The target was the head-tail connector protein from Oscillibacter.

Target sequence: MAELTEERRKTLLAYCRIDEEDPDVSLVPGWYAASVAYMTGAGVSIPQDGTDRRALYDLCINYMVLDKYERRNMTITGPIVAENPAFRQTLNQLKLTEPVPELGTGSGG

Starting nanobody (VHH), numbered sequentially along the chain: QVQLQESGGGLVQAGGSLRLSCAASGSISDFYEMTWYRQAPGKQREWVATMASDGTKVYASSVEGRFTLSRDNAKNTVYLQMNSLKPEDTAVYYCNLDQRRGNYWGQGTQVTVSS

Structure prediction before any mutation:
Amino acid sequence: MAELTEERRKTLLAYCRIDEEDPDVSLVPGWYAASVAYMTGAGVSIPQDGTDRRALYDLCINYMVLDKYERRNMTITGPIVAENPAFRQTLNQLKLTEPVPELGTGSGG
Amino acid sequence: QVQLQESGGGLVQAGGSLRLSCAASGSISDFYEMTWYRQAPGKQREWVATMASDGTKVYASSVEGRFTLSRDNAKNTVYLQMNSLKPEDTAVYYCNLDQRRGNYWGQGTQVTVSS
């Protein structure tokens, strides 16, 4: 599930420089969920907490949530997060290195 | 520009079903995400469900198993099928469309679930 913990929420707000008093702060869980959905659709699952891979994953989420915050009420004509080279490089690395889960699906019939 | 039109809200008894629609018109790109939020009186907006551009669907735990997203790409419309409705599902439901160069909100549709 794409649920946002309070600890992660606080790090997101700090990264994006969103005050707790911001009238749009209640949208952050939805932006997080949409960003997690994007990563899942790209073939990247949420890595284990405390790993280097999780740090890269969280950075991708941070980029996307900040982008959603900055564009929350309007169409913009400038660069978008999908065009950010750092985001693309990090996402591509995560996609190419996605771990294969150790599930019972590998057993023969 | 893009306009969003929510529809399908109304009054329904607990245990009932409703199907919300969010139709997008205007300059729609092939790449968009559509998200449902809801807001009950006196509460903050709450994330409900997201349809990613590739069709990946994610749901809040409070609605998973009861709500289902679907999409009609020809009509640029996303649907939220809401089954087994509870009084706590009562809220104004908003759709949000996020495409690479635009972010848009609908005006909302009221869902009221009576016991």

All structures and binding outcomes described here were predicted by computation rather than measured.

The first variant made the change N103I in the binder's CDR3, where the asparagine lay against target R72. It was predicted to weaken binding, and the starting nanobody remained the working design. The variant could not be placed reliably on the target, so its contacts are unknown, but a hydrophobic side chain may be a poor neighbour for that charged loop residue.

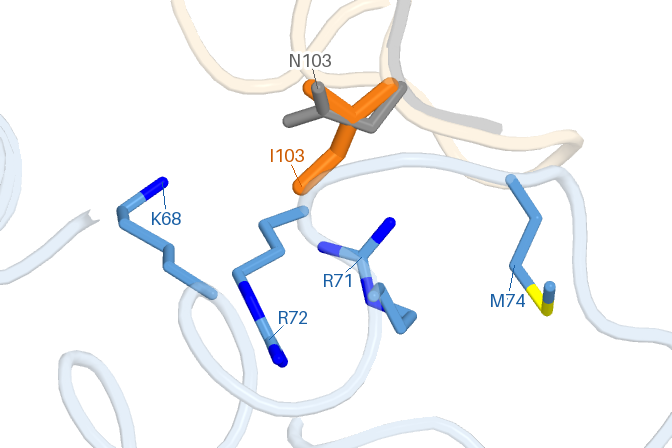
N103I overlaid on the earlier pose near target R71, R72 and M74, with the old side chain gray, the new one orange and target residues blue. Throughout, dashed lines are the polar contacts of just the one model drawn; a bond that most other predictions lack is treated as absent in the text.

Q99T, R100L and R101I came together in CDR3. Q99 grazed target R71, R100 rested on I80, and R101 made a hydrogen bond to the G78 backbone and a salt bridge with E83. This variant was inferior by the score and was dropped. Its pose was uncertain, though removing both arginines plausibly left the acidic E83 without a partner.

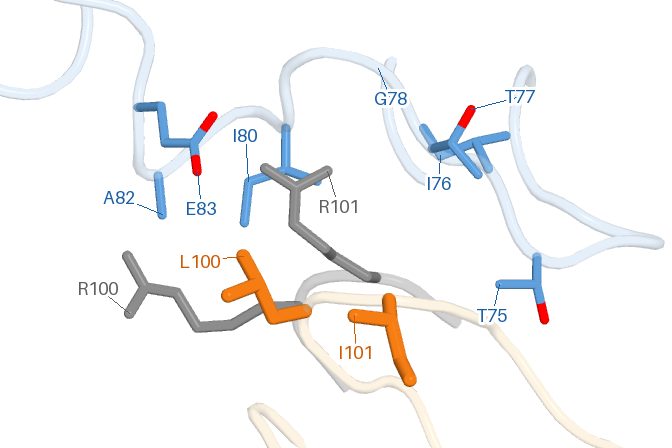
R100L and R101I overlaid on the earlier pose near target G78, I80 and E83.

In CDR2, V58H replaced a valine that sat against A37 on a target helix. The change was expected to reduce affinity and was not kept. No dependable pose emerged; the larger, more polar ring may fit badly against the alanine's methyl group.

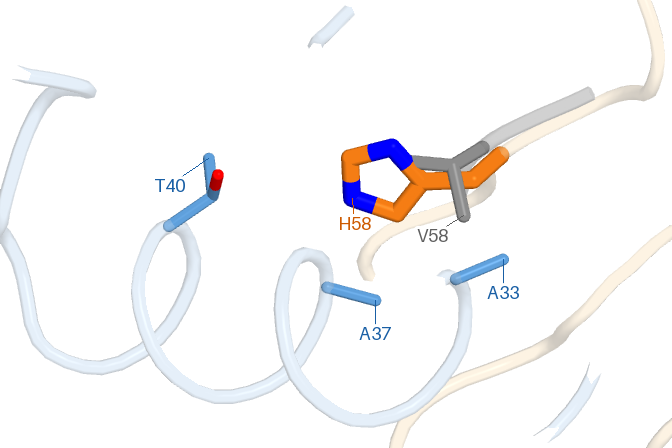
V58H beside target A33, A37 and T40.

The next variant combined E33D in CDR1 with D54S and T56Y in CDR2. Binder E33 formed a salt bridge with target K68, D54 brushed G41, and T56 touched T40. The result was expected to be a far stronger binder and became the working design.

D33 kept the salt bridge, S54 lightly touched target A37 and G41, and Y56 covered A37 as well as T40. Binder N103 gained a hydrogen bond with target M74, backbone to backbone, while R100 left I80. Fuller coverage of the helix and one less charge beside it may have helped, but no single change can be credited.

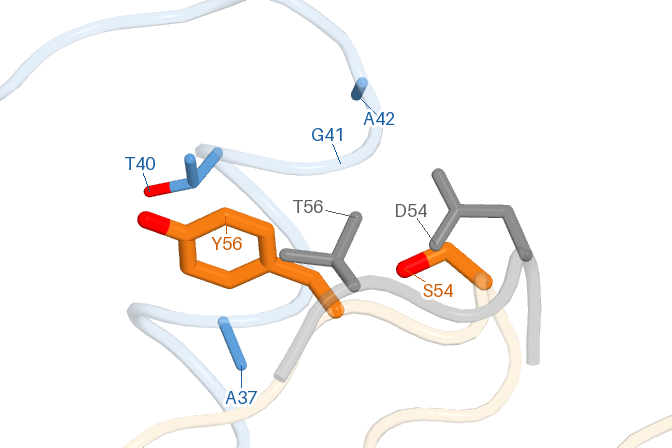
T56Y and D54S near target A37, T40 and G41.

D33N then removed the charge from the binder residue paired with target K68. The score was essentially unchanged, and D33 stayed. The nanobody took a different pose, in which N33 hydrogen-bonded to the backbone of target Y38 and lay against Y38 and G41. These contacts may have compensated for the salt bridge, although the shift obscures what the charge itself was worth.

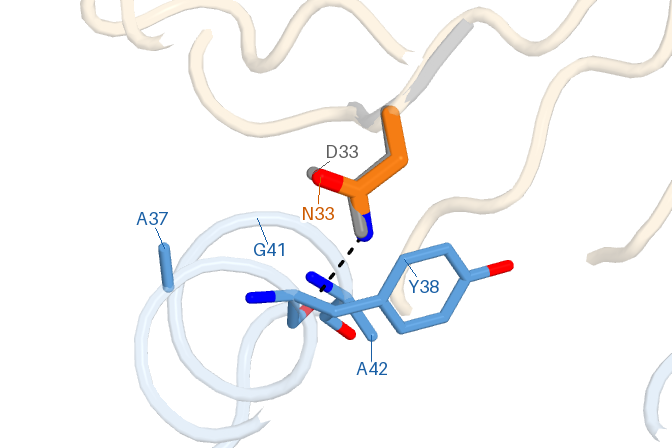
D33N near target Y38 and G41, with the old binder overlaid on the new pose.

G102R added a long, charged side chain to CDR3, where glycine had only skimmed target R71, T75 and I76. Binding was predicted to weaken, so the glycine was retained. R102 made a hydrogen bond to the target's G78 backbone, but binder N103 lost its contact with R72. The loop may need glycine's flexibility to settle here.

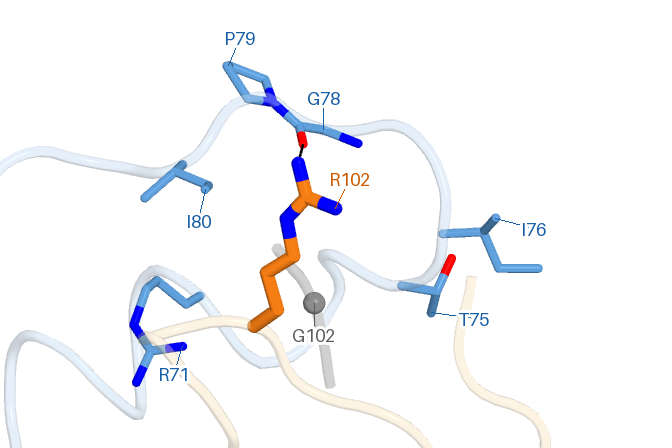
G102R among target R71, T75, I76 and G78.

A52F and V58F put aromatic rings in CDR2, where A52 met target A37 and V58 met A33 and A37. The pair was far inferior by the score and was discarded. The model gave no trustworthy placement. Small side chains let this face lie close to the helix, and one or both rings probably crowded it.

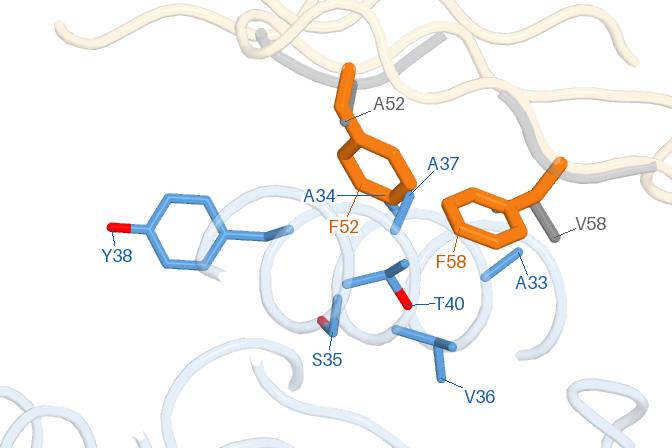
A52F and V58F overlaid on the earlier pose near target A33, A34 and A37.

D98E and Y104K were tried together in CDR3. D98 formed salt bridges with target K68 and R71, while Y104 was in slight contact with T75 and I76. The variant was expected to be a weaker binder and was set aside.

E98 kept the salt bridges but came close to target D67, a like charge, and K104 found no lasting partner. Binder R100 regained target I80, and N103 exchanged its backbone bond with M74 for a hydrogen bond to the R71 backbone. Repulsion from D67 and looser contact along the target loop are both possible causes.

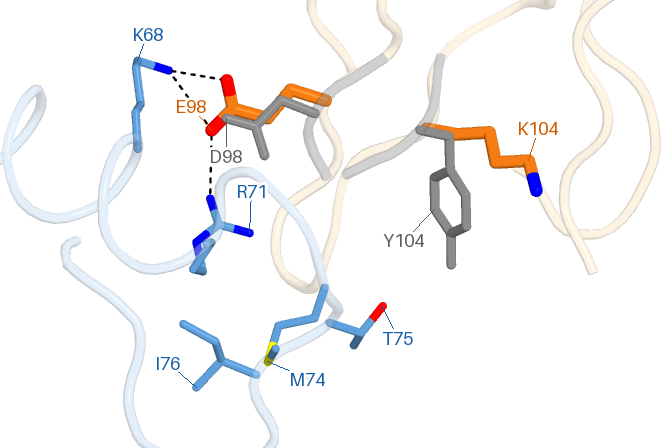
D98E and Y104K near target K68, R71, T75 and I76.

Y56L exchanged the CDR2 tyrosine lying over target A37 and T40 for leucine. This was predicted to strengthen binding and was carried into the working design. L56 touched the same residues, so its own contacts do not explain the gain. Elsewhere, binder D33 reached target A34 and Y104 hydrogen-bonded to the T75 backbone, while the Q99 backbone lost its bond to R71.

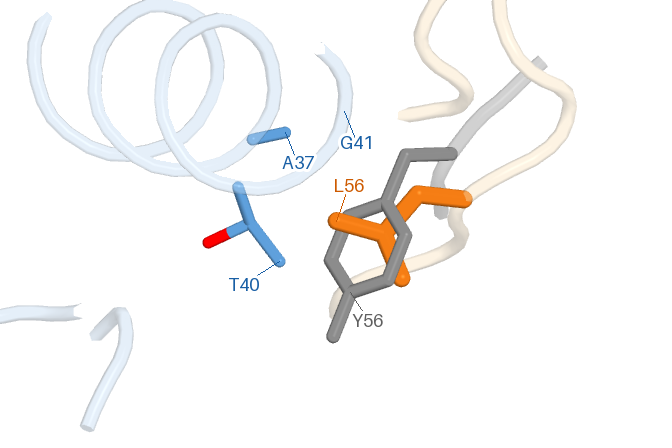
Y56L beside target A37, T40 and G41.

R100Y and R101H altered the CDR3 arginines. By this point R100 lay on target I80 and paired with E83, and the R101 backbone was hydrogen-bonded to those of I76 and T77. The changes were expected to reduce affinity sharply and were rejected.

Y100 bonded to target R71 through its backbone but lost I80 and E83. H101 lay against T77 and kept that backbone bond, though not the one to I76. Binder D33 also left target A34, and V58 left A37. Losing the charge opposite E83 is a plausible cause, although neither change was tested alone.

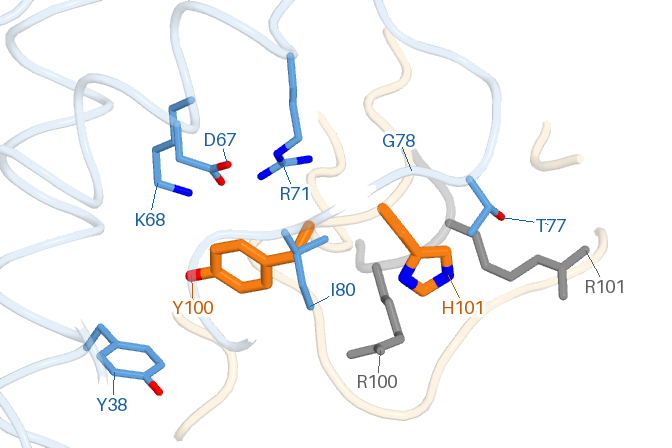
R100Y and R101H near target R71, T77 and I80.

T50V was paired with L56Y in CDR2, where T50 touched target A34 and L56 touched A37 and T40. Superior by the score, this variant became the working design.

V50 contacted target A33 as well as A34, and Y56 took over the leucine's contacts. Binder S54 settled against G41 and Q99 recovered its backbone bond to R71, while framework Y37 lost a hydrogen bond to the target's L27 backbone. Only T50V separated this variant from the earlier working design with Y56, which it also surpassed, so the valine can be credited. Replacing a hydroxyl with a methyl probably suited the nonpolar alanine surface.

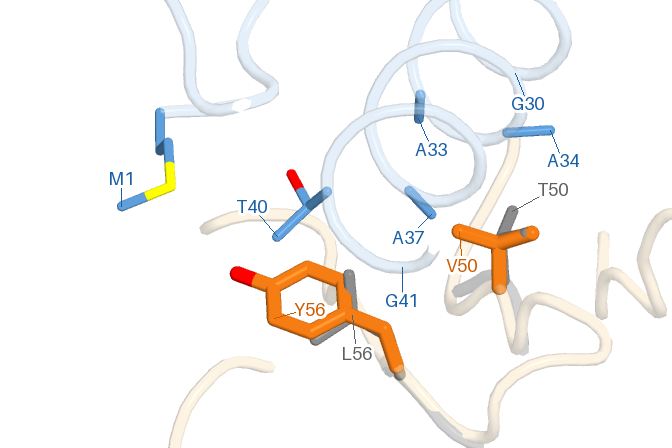
T50V and L56Y along target A33, A34, A37 and T40.

Y56Q, R101Y and N103D spanned CDR2 and CDR3. Y56 covered target A37 and T40, R101 grazed I76 and T77, and N103 held the backbone bond with M74. The combination was predicted to weaken binding greatly and was not adopted. Q56 preserved the helix contacts, but Y101 only brushed target R71, M74 and I76, and D103 lay against R72 without the M74 bond. This suggests that the cost arose in CDR3.

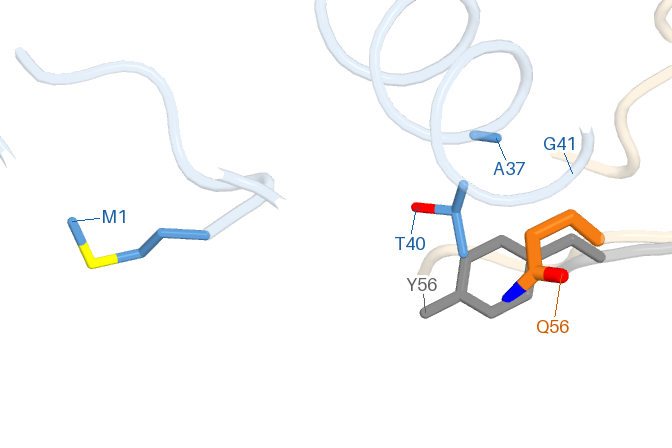
Y56Q beside target A37, T40 and G41.

Another variant carried Y56M, N103R and Y104N. Binder Y56 again started on target A37 and T40, with N103 bonded to the M74 backbone and Y104 resting on T75. A much weaker binder was expected, and the working design stood.

M56 kept the helix contacts, but R103 came close to the target's positive R72, and N104 made no consistent contact. Binder D98 lost its salt bridges with K68 and R71, and Q99 lost its bond to R71. Charge repulsion and removal of the tyrosine ring may together have dislodged CDR3.

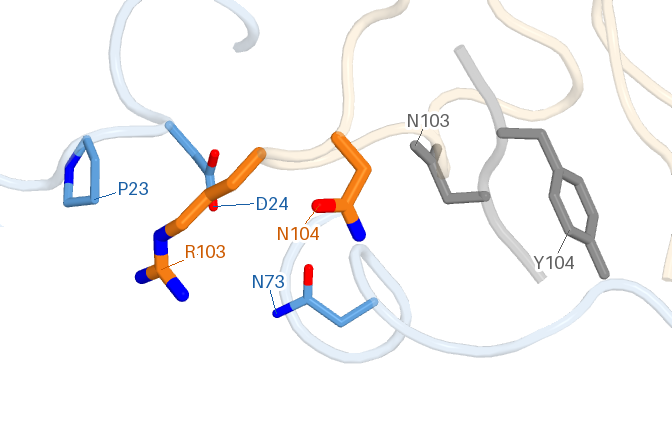
N103R and Y104N with target P23, D24 and N73, the old binder overlaid on the new pose.

Y32I in CDR1 was combined with Y56H in CDR2. Y32 had no persistent contact with the target, whereas Y56 lay over A37 and T40. The pair was expected to enhance affinity, and both changes entered the working design. I32 lightly touched target K68, R71 and I80, H56 kept the helix contacts, and binder R101 regained its backbone bond with I76. CDR3 may have seated better, but these modest differences do not show which change mattered.

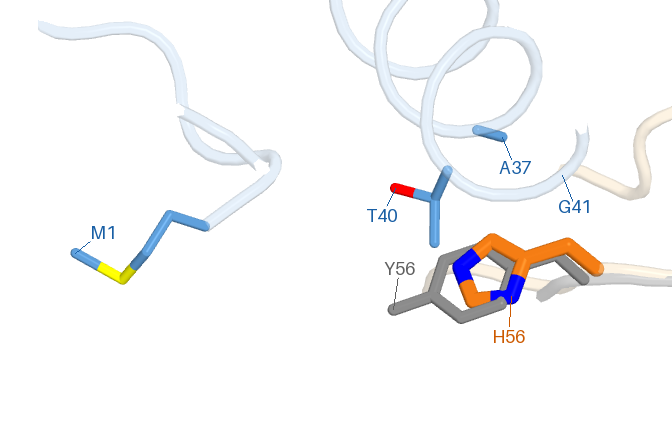
Y56H beside target A37, T40 and G41.

I32L and S54T followed, at binder residues that skimmed target K68, R71 and I80 and rested on G41, respectively. Predicted binding stayed about the same, and neither change was kept. L32 sat against I80 and T54 against G41, while binder D33 gained target A34, A52 gained Y38 and H56 gained G41. The added contacts brought no evident benefit, suggesting some tolerance for similar side chains here.

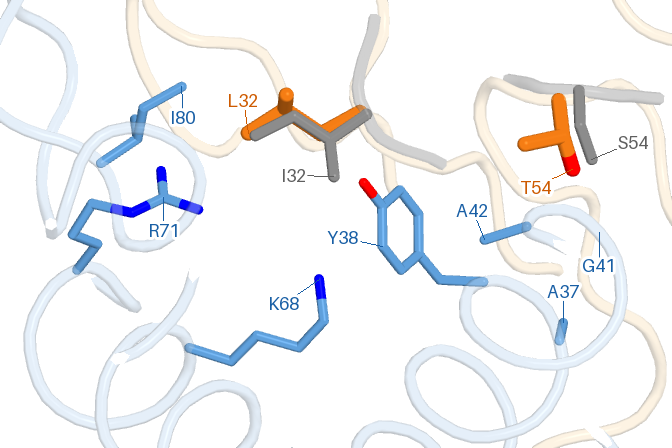
I32L and S54T near target G41, K68, R71 and I80.

I32Y and V50T restored two starting residues. I32 had been brushing target K68, R71 and I80, and V50 lay against A33 and A34. The variant was inferior by the score and was dropped. Y32 grazed R71 and I80, and T50 touched only A34, which binder D33 also reached. Losing target A33 fits the earlier evidence for valine, though position 32 may have contributed.

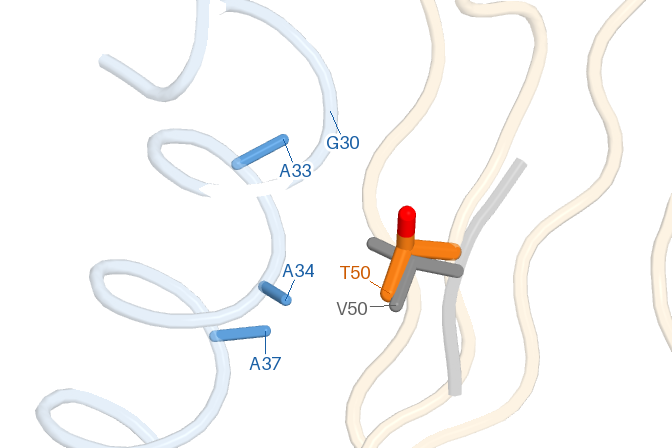
V50T beside target A33, A34 and A37.

The best design overall carried Y32I, E33D, T50V, D54S and T56H. It was predicted to bind far more strongly than the starting nanobody, with a confidently modelled interface.

Final sequence: QVQLQESGGGLVQAGGSLRLSCAASGSISDFIDMTWYRQAPGKQREWVAVMASSGHKVYASSVEGRFTLSRDNAKNTVYLQMNSLKPEDTAVYYCNLDQRRGNYWGQGTQVTVSS

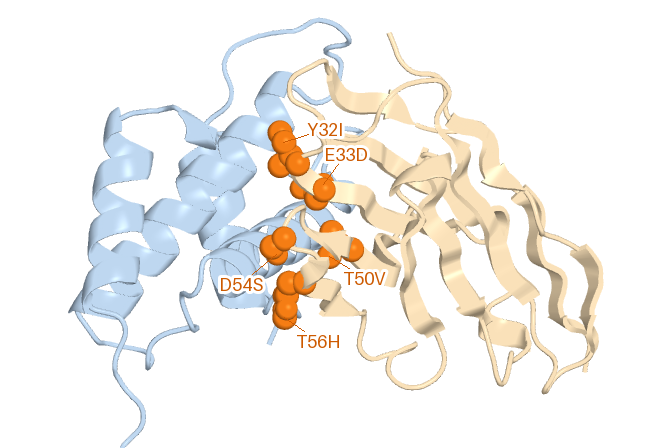
The final complex, with the target pale blue, the binder pale orange and side chains that differ from the start as orange spheres.

Against the target helix carrying A33, A34 and A37, the predictions favor compact, nonpolar binder residues: V50, A52 and V58. Histidine at 58, or phenylalanines at both 52 and 58, fared poorly. Position 56 accommodated varied side chains over target A37 and T40, with leucine preferred to tyrosine in a direct comparison and histidine present in the best design. Small, uncharged residues suited position 54. Framework Y37, Q44, R45, W47 and W105 covered the target from S26 to A33 but were never varied.

At the target's charged patch and adjoining loop, the predictions favor a short acid at binder position 98 for K68 and R71, and a CDR3 arginine within reach of E83. D33 also paired with K68, though asparagine did about as well in another pose, and isoleucine or leucine suited position 32. They also favor keeping R101, G102, N103 and Y104, which lay along the target from R72 to I76, largely through backbone hydrogen bonds. The features to avoid are a longer acid near target D67, a positive charge beside R72, and CDR3 changes that disturb this backbone pairing.